Target, a cupin domain-containing protein from Aeribacillus (possibly a single domain of it): MKEISEQIKKSPEKTTRQYFVGQLSRPQTLPYIEGDKLEIGITSYGDFKGELPHYHTQSYEYQYIISGKTEYFDVETGELYTFQKGDFYVTPPGIKYAQRSQPGTVIFLLKRPRGMIK

Starting binder, a 114-residue nanobody, numbered sequentially like the target rather than by an antibody scheme: QVQLVESGGGLVQAGGSLRLSCAASGSTSSIELTGWYRQAPGKQRELVAAIDMKGTLTYADSVKGRFTLSRDNAKNTVYLQMNSLKPEDTAVYYCNVLSESSYWGQGTQVTVSS

Co-folded model of the target and the binder:
């Protein structure tokens, strides 16, 4: 717990994601709680990160902006949102979106049920 | 900055066809996604079709098989070929591009009479 908390506070040069809860097929550098119902993690953006549109097939994704700034483009409506520290939003299953995060952005995420991005 | 001009709207009978054009100008080299949206009176704006910089296409379920989106990179223009038009396709059609920001055209009216 303390080691995970200290790792979250770092500002990495590259974008990293640390899971705290989930059933993961890839190695994690820090301890995590294994479970098959949801995923919980932190994404730390050390560089500017833009992604082309994608969507979750079955999962709700909940995101809370711990620090920094991210832009979220809802492909279904054409709306562009700017989210910053203290903002919370949910992406339902099947909704296509594009997201671009500034360096220094840290985002808490929760996905239920566990699922894959398409 | 990107400026968009839509054209090709009009009045057509059900079963007919229209081709919409969206011509982009300005800083077009940074465009990541171009899409057609529509809004009927009293309804929320909805996606019709979109194409990203890799050429990946997305269509709304309500238009699949009837509408075709294509892109002419030399002219910085995206076309929406609308076939087998229905009265429920009546709306103002808007072009959108996502680049450093989201940019919208002025809209072009499509009216499908029964």
């Amino acid at each position: 717990m303390k080691e995970i908390s200290e790792q979250i506070k770092k500002s990495p040069e590259k974008t990293t994601r640390q899971y705290f809860v989930g059933q993961l097929s890839r190695p994690q550098t820090l301890p995590y709680i294994e479970g098959d119902k949801l995923e919980i993690g932190i994404t730390s953006y050390g560089d500017f990160k833009g992604e082309l549109p994608h969507y979750h097939t079955q999962s709700y994704e909940y995101q809370y902006i711990i620090s920094g700034k991210t832009e979220y483009f809802d492909v279904e409506t054409g709306e562009l949102y700017t989210f910053q520290k203290g903002d919370f939003y949910v992406t339902p299953p099947g909704i296509k979106y594009a997201q671009r995060s500034q360096p220094g952005t840290v985002i808490f995420l929760l996905k239920r049920p566990r699922g894959m991005i398409k | 900055q990107v400026q968009l001009v839509e054209s090709g709207g009009g009045l057509v009978q059900a079963g007919g066809s229209l081709r919409l054009s969206c011509a982009a100008s300005g800083s077009t080299s940074s465009i990541e996604l171009t899409g057609w949206y529509r809004q009927a009176p009293g309804k929320q704006r909805e996606l019709v079709a979109a194409i990203d910089m890799k050429g990946t296409l997305t269509y709304a379920d309500s238009v699949k098989g009837r509408f075709t989106l294509s892109r002419d990179n030399a002219k910085n223009t995206v076309y929406l070929q609308m076939n087998s038009l229905k009265p429920e396709d009546t709306a103002v059609y808007y072009c959108n591009v996502l680049s450093e920001s989201s940019y919208w055209g002025q809209g072009t009216q499509v009216t499908v009479s029964s």

The site spanned strands and loops of the target, with nonpolar Leu52, Pro53, Phe73, Val75 and Leu80 lying among charged residues. In the starting model, the binder's CDR1 set Leu33 against target Pro53, Phe73 and Val75, and paired Glu32 with target Arg100. CDR2 met target Leu52 and Lys96, CDR3 reached target Phe73, Leu80 and Arg100, and framework residues held the target stretch from Val75 to Glu79. All structures and binding effects described here were computed, and none was tested experimentally.

The first mutant combined Ser101→Thr and Ser102→Gly in the binder's CDR3 and was predicted to be very harmful. Ser101 had only grazed target Leu80 and Arg100, while Ser102 had rested against Leu80. The mutant could not be placed reliably on the target, perhaps because glycine removed that contact and loosened the loop. The starting design remained the incumbent, the best so far and the parent of the next mutant.

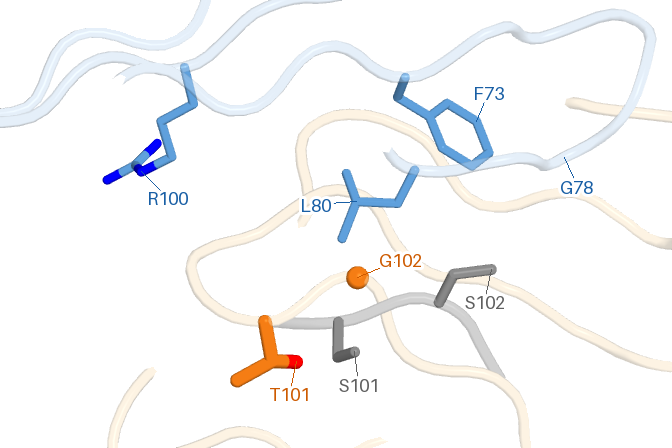
Ser102→Gly and Ser101→Thr near target Phe73, Leu80 and Arg100, with old side chains gray, new ones orange and target residues blue. Dashes in these pictures mark polar contacts in a single prediction; the discussion ignores those that don't recur across predictions.

Leu33→Phe in CDR1, together with Ser101→Thr, was predicted to be harmless but brought no gain and was not kept. Phenylalanine retained leucine's contacts with target Phe73 and Val75 but lost Pro53, and Thr101 stayed as peripheral as serine. Binder Ser102 traded target Leu80 for a hydrogen bond to the Gly78 backbone. The tolerance of Thr101 here suggested that glycine had caused the earlier trouble.

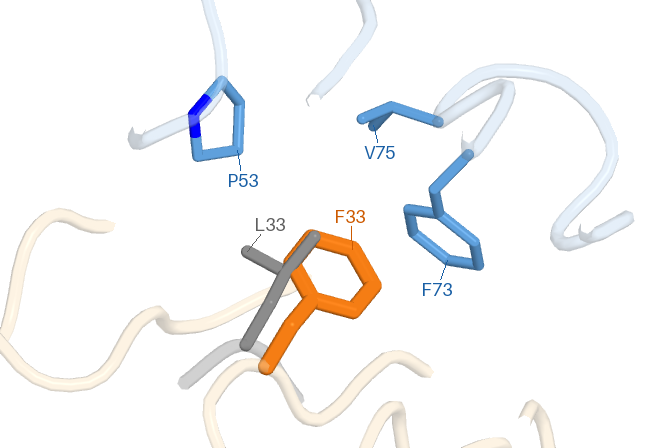
Leu33→Phe beside target Pro53, Phe73 and Val75.

With Thr58→Ile in CDR2 and Ser102→Leu in CDR3, the binder outperformed the start in silico and became the incumbent. Position 58 exchanged a hydrogen bond to target Lys96 for packing against Lys96 and Pro53. Leu102 reached target Phe73 as well as Leu80. Elsewhere, binder Leu47 took over target Val75 from binder Leu33, and binder Leu98 gained target Arg100. Covering more nonpolar surface probably helped, though neither mutation was tested alone.

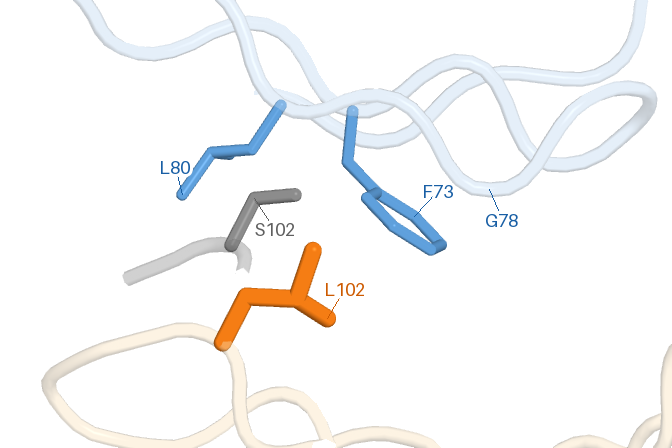
Ser102→Leu with target Phe73, Gly78 and Leu80.

Ile58→Gly, Ser101→Ala and Leu102→Ile were together expected to reduce affinity sharply. No dependable complex emerged. Glycine removed the side chain that had lain against target Pro53 and Lys96, and isoleucine reshaped the one facing target Phe73 and Leu80. Either seemed a likelier cause than the change at the marginal Ser101.

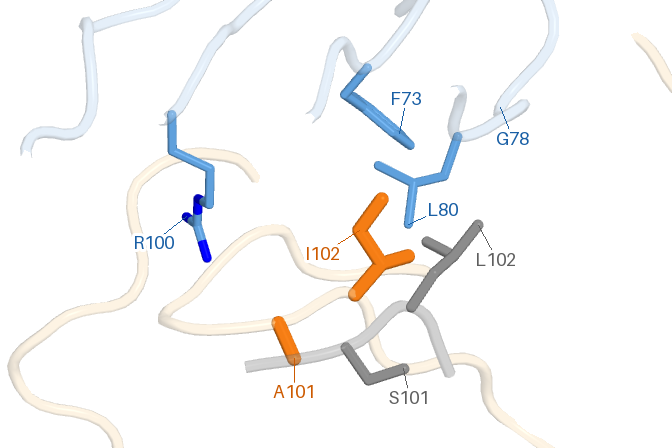
Leu102→Ile and Ser101→Ala near target Phe73, Leu80 and Arg100.

The CDR3 mutant carrying Leu98→Gly and Ser101→Glu underperformed badly in silico, and its position on the target was uncertain. Leu98 had touched target Phe73, Leu80 and Arg100, whereas Ser101 had merely brushed Arg100. Removing the leucine plausibly left a hollow that an acid near the arginine could not offset.

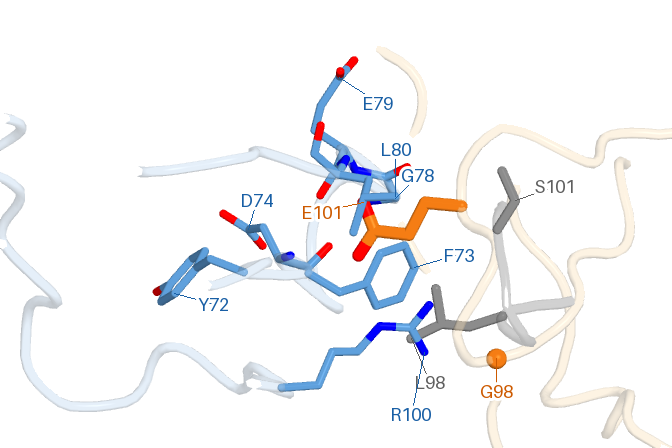
Leu98→Gly and Ser101→Glu overlaid on the earlier design's pose, with target Phe73, Leu80 and Arg100.

Combining Ile58→Glu, Leu98→Asp and Glu100→Tyr was predicted to be severely harmful. Modeling gave no trustworthy arrangement. The nonpolar contacts at binder positions 58 and 98 had both been replaced by carboxylates, which are costly to take out of water. Binder Glu100 had bonded to target Arg100 through its backbone, so the part played by its side chain was less clear.

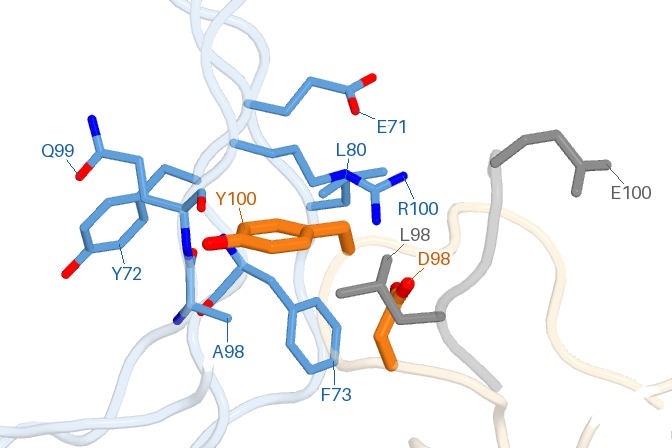
Glu100→Tyr and Leu98→Asp superimposed on the earlier design's pose, near target Glu71, Phe73, Leu80 and Arg100.

For Glu32→Ser with Leu102→Tyr, a large drop in affinity was expected. Serine gave up the salt bridge to target Arg100 and only skimmed Glu51, Leu52 and Pro53. Tyr102 added target Glu71 and Arg100 to leucine's contacts, but binder Leu33 shifted from target Phe73 to Val75, and binder Leu47 and Ile58 lost target Val75 and Pro53, respectively. The larger ring may have won its contacts at the expense of the overall fit.

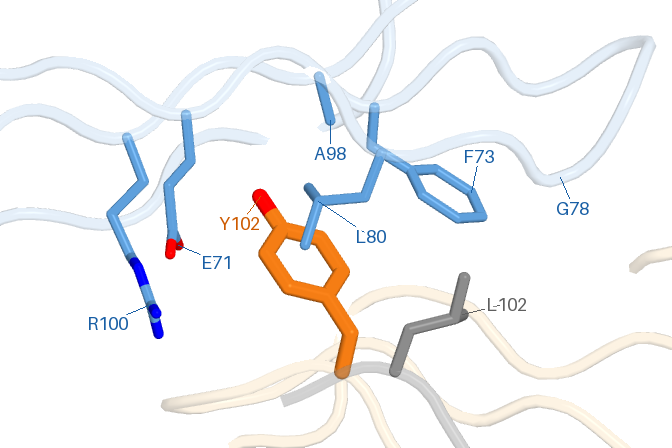
Leu102→Tyr among target Glu71, Phe73, Leu80 and Arg100.

Pairing Ile58→Tyr with Leu102→Tyr gave a mutant that greatly underperformed the incumbent in silico. Its binding mode was unresolved. The aliphatic side chains had fitted against target Pro53 and Lys96 on one side and Phe73 and Leu80 on the other, where aromatic rings may have been too bulky.

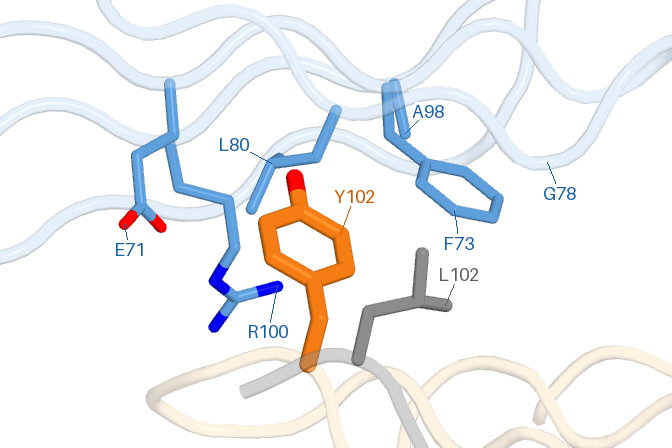
Leu102→Tyr shown with target Phe73, Gly78, Leu80 and Arg100.

Leu33→Ile, Leu98→Gln and Leu102→Asn were predicted to be harmful as a set. Ile33 preserved the contacts with target Pro53 and Phe73, and binder Asp52 gained Pro53. Gln98 kept target Phe73 and Leu80 but lost Arg100, while Asn102 kept Leu80, left Phe73 and hydrogen-bonded to the target Gly78 backbone. That bond apparently did not repay the cost of putting amides on a nonpolar patch.

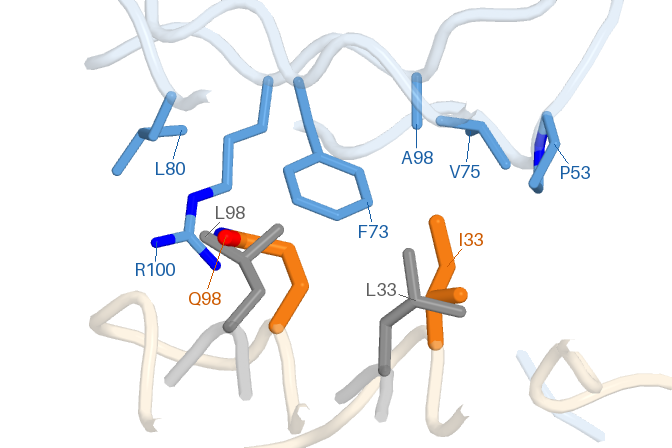
Leu33→Ile and Leu98→Gln with target Pro53, Phe73, Leu80 and Arg100.

Leu33→Ile with Ser99→Asn was expected to leave affinity about unchanged, and the incumbent stood. Ile33 again met target Pro53 and Phe73, and binder Asp52 again reached Pro53. Position 99 bonded to target Arg100 through its backbone both before and after, which probably explained its tolerance. The result pointed to the CDR3 amides as the previous mutant's weakness.

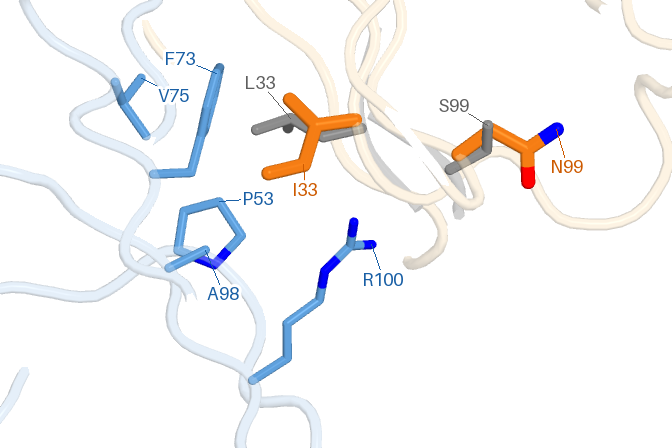
Leu33→Ile and Ser99→Asn beside target Pro53, Phe73 and Arg100.

A mutant bearing Leu98→Val, Ser101→Thr and Leu102→Ile underperformed by a wide margin in silico. The shorter Val98 kept target Phe73 but lost Leu80 and Arg100. Ile102 retained leucine's partners, and Thr101 lay loosely by target Glu71. Binder Arg45 swapped its salt bridge with target Glu79 for a hydrogen bond to the Gly78 backbone, and contacts around target Phe73 and Val75 were reshuffled. Seemingly conservative CDR3 mutations thus appeared to disturb the framework's fit too.

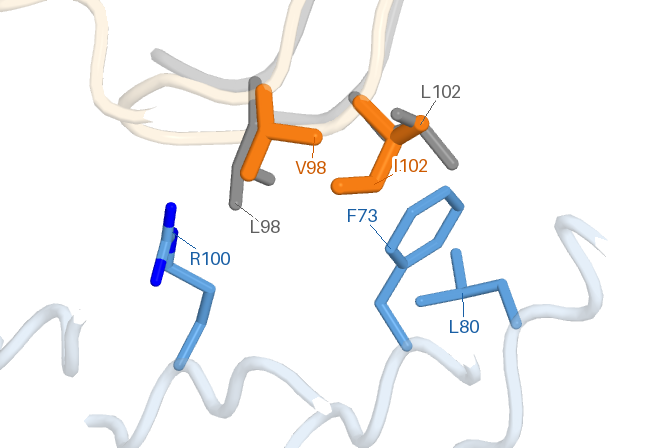
Leu102→Ile and Leu98→Val near target Phe73, Leu80 and Arg100, with the old binder overlaid on the new pose.

Leu33→Ala and the CDR2 mutation Thr56→Glu were expected to reduce affinity greatly. Where leucine had covered target Pro53 and Phe73, alanine scarcely reached Phe73, and binder Arg45 lost a hydrogen bond to the target Thr77 backbone. Position 56 made no lasting contact in either form, so lost packing at 33 was the likelier cause, although the added charge could have contributed.

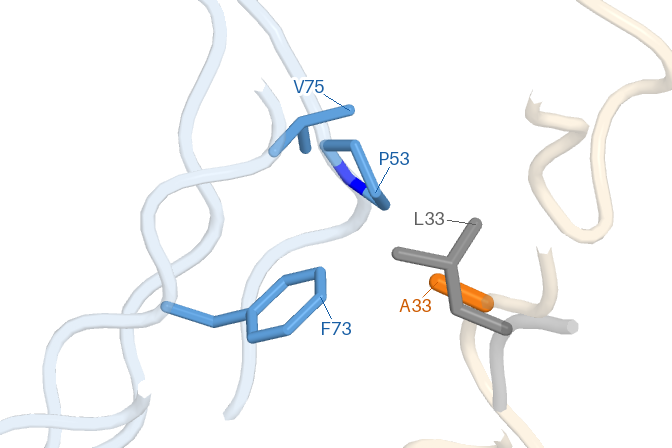
Leu33→Ala facing target Pro53, Phe73 and Val75.

Introducing Ile58→Arg, Leu98→Pro and Ser99→Asp was predicted to be highly harmful. Without a credible complex, the reasons could only be inferred. Arginine brought positive charge to a position beside target Lys96, while proline replaced the leucine lying on target Phe73 and Leu80 and may have distorted the neighboring backbone bond to target Arg100.

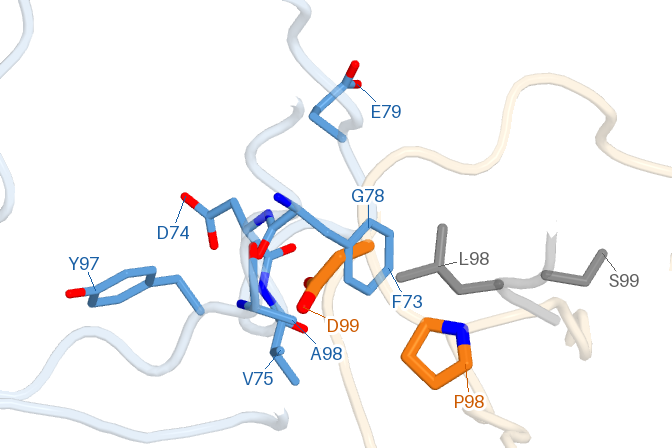
Leu98→Pro and Ser99→Asp placed on the earlier design's pose, with target Phe73, Val75 and Ala98.

Glu32→Tyr, Leu33→Ile and Ser99→Ala were expected to enhance affinity, and all three passed into the new incumbent. In place of a salt bridge to target Arg100, Tyr32 lay against target Gly50, Leu52 and Arg100. Ile33 kept target Pro53 and Phe73, Ala99 kept the backbone bond to Arg100, and binder Asp52 gained Pro53. Since Ile33 had earlier appeared neutral, the tyrosine's broad ring was a plausible source of the gain, but no mutant isolated it.

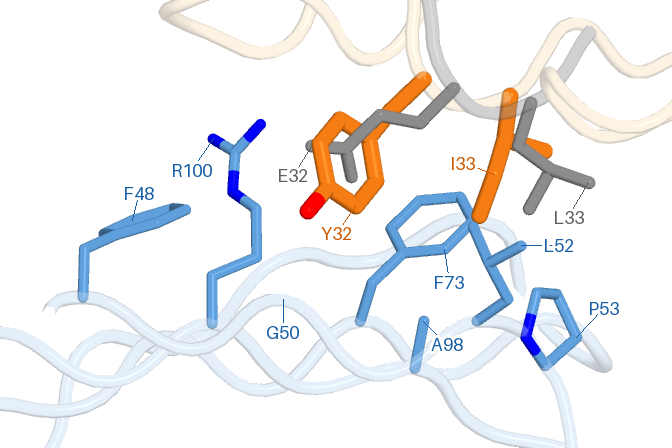
Glu32→Tyr and Leu33→Ile among target Gly50, Leu52, Pro53, Phe73 and Arg100.

Shortening two CDR3 side chains through Glu100→Asp and Leu102→Val was predicted to be harmless, without displacing the incumbent. Either acid made only glancing contact with target Glu71 and Arg100. Valine still met target Phe73 and Leu80, and binder Asn96 gained a hydrogen bond to the target Gly78 backbone. Branching near the backbone at 102 was therefore unlikely, by itself, to explain the poor Ile102 mutants.

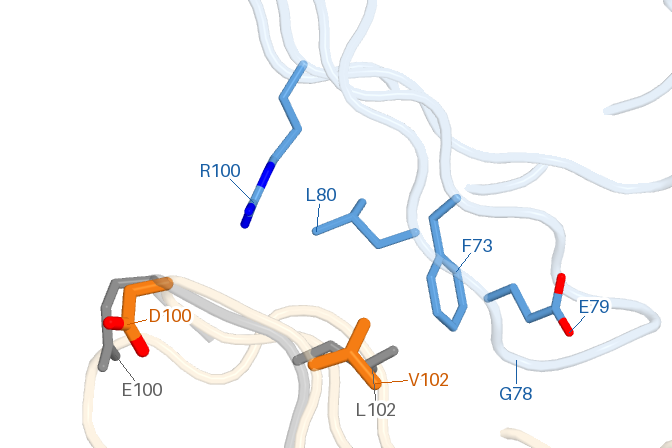
Leu102→Val and Glu100→Asp near target Phe73, Gly78, Leu80 and Arg100.

The Asp52→Asn and Ala99→Pro mutant underperformed heavily in silico and had no well-defined placement. Binder Asp52 had sat against target Leu52 and Pro53, and the Ala99 backbone had bonded to target Arg100. Proline lacks an amide hydrogen and restricts the backbone, so it may have broken that bond, though the lost charge at 52 could also have mattered.

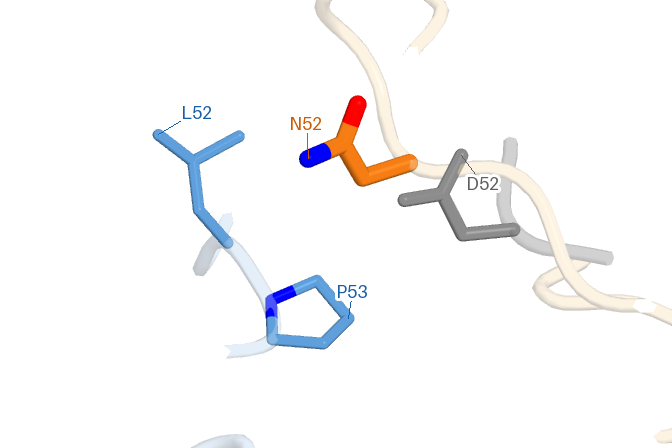
Binder Asp52→Asn next to target Leu52 and Pro53.

With Tyr32→Ala and Asp52→Phe, affinity was expected to fall. Alanine surrendered the ring's contacts with target Gly50, Leu52 and Arg100 and only brushed Glu51. Phe52 reached target Glu51, Pro53 and Ala98, but binder Ile33 lost target Pro53 and binder Met53 lost target Leu52. A ring in CDR2 seemed a poor substitute for the one in CDR1.

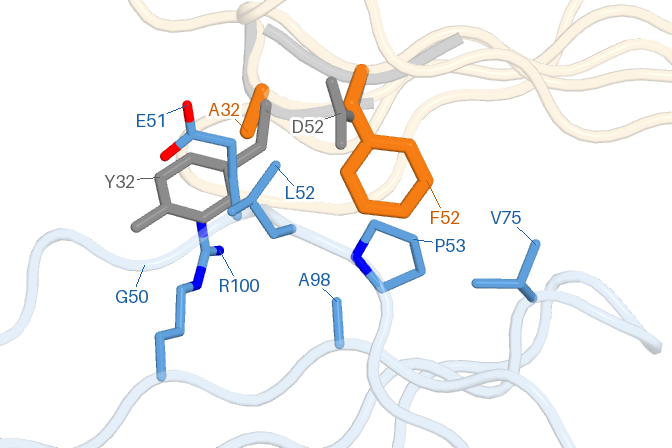
Asp52→Phe and Tyr32→Ala with target Glu51, Leu52, Pro53, Ala98 and Arg100.

Tyr32→Glu, Asp52→Thr and Ala99→Ser, which restored two starting residues, were predicted to be harmful. The salt bridge to target Arg100 returned, and the backbone bond from position 99 persisted. However, Thr52 kept only target Pro53, and binder positions 32, 52 and 53 all lost target Leu52. Covering that leucine appeared to be worth more than the charge pair.

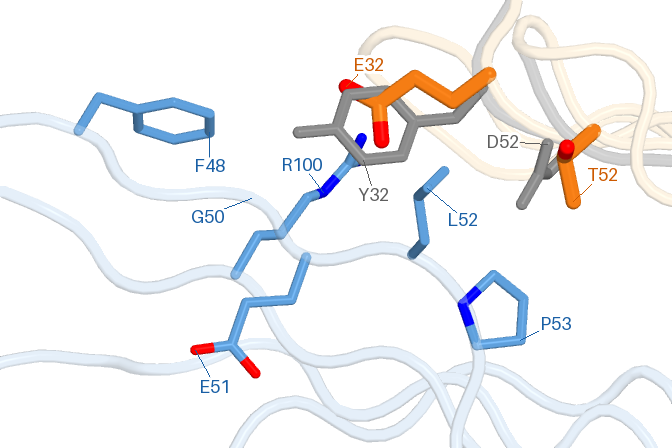
Tyr32→Glu and Asp52→Thr beside target Gly50, Leu52, Pro53 and Arg100.

Ala50→Phe in CDR2, with Asn96→Tyr and Ala99→Asp in CDR3, was expected to reduce affinity steeply. Binder Ala50 had lightly touched target Val75, and binder Asn96 had just reached target Phe73 and Gly78. No reliable complex was obtained, possibly because those gaps were too small for rings. The fate of the backbone bond from position 99 to target Arg100 was unknown.

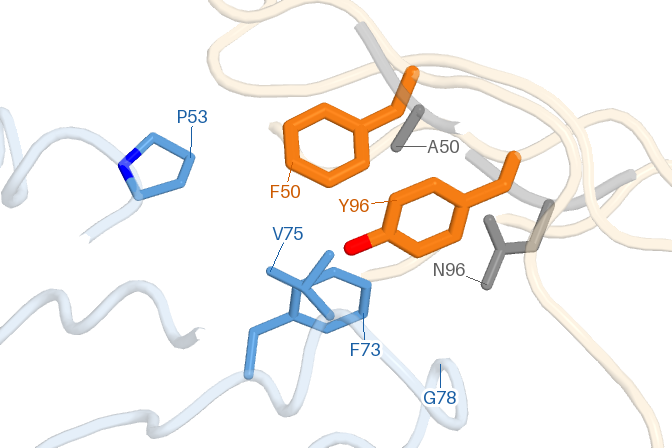
Ala50→Phe and Asn96→Tyr near target Pro53, Phe73, Val75 and Gly78.

The best design overall carried Glu32→Tyr, Leu33→Ile, Thr58→Ile, Ser99→Ala and Ser102→Leu. It far outperformed the start in silico, although its interface was modeled with only moderate confidence.

Its sequence: QVQLVESGGGLVQAGGSLRLSCAASGSTSSIYITGWYRQAPGKQRELVAAIDMKGTLIYADSVKGRFTLSRDNAKNTVYLQMNSLKPEDTAVYYCNVLAESLYWGQGTQVTVSS

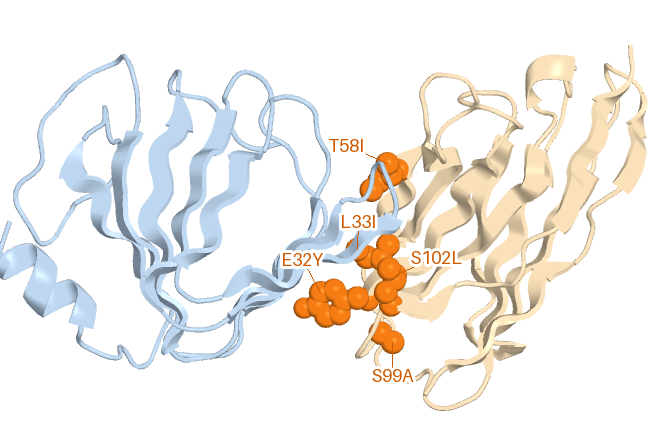
The whole final complex, with the target pale blue, the binder pale orange and side chains that differ from the start as orange spheres.

Taken together, the predictions favored a binder that covered the target's nonpolar patches with closely fitting side chains. Over target Phe73 and Leu80, that meant leucine at binder position 98 and leucine or valine at 102. Around target Leu52 and Pro53, it meant tyrosine at binder position 32, isoleucine at 58, a substantial hydrophobe at 33 (leucine, isoleucine or phenylalanine), and retention of Asp52, Met53 and Lys54. Binder position 99 accepted serine, asparagine or alanine, each preserving the backbone bond to target Arg100. Framework Tyr37, Arg45, Leu47 and Trp104 held target Val75 through Glu79 by packing, hydrogen bonds and a salt bridge, but were never varied.

Because the mutations came in groups, the warnings at individual positions remained inferences. The predictions disfavored binders with very small residues at 32, 33 or 58, any tested replacement of Leu98, charge at 58, glycine or asparagine at 102, proline or aspartate at 99, or aromatic rings at 50, 52, 58, 96 or 102.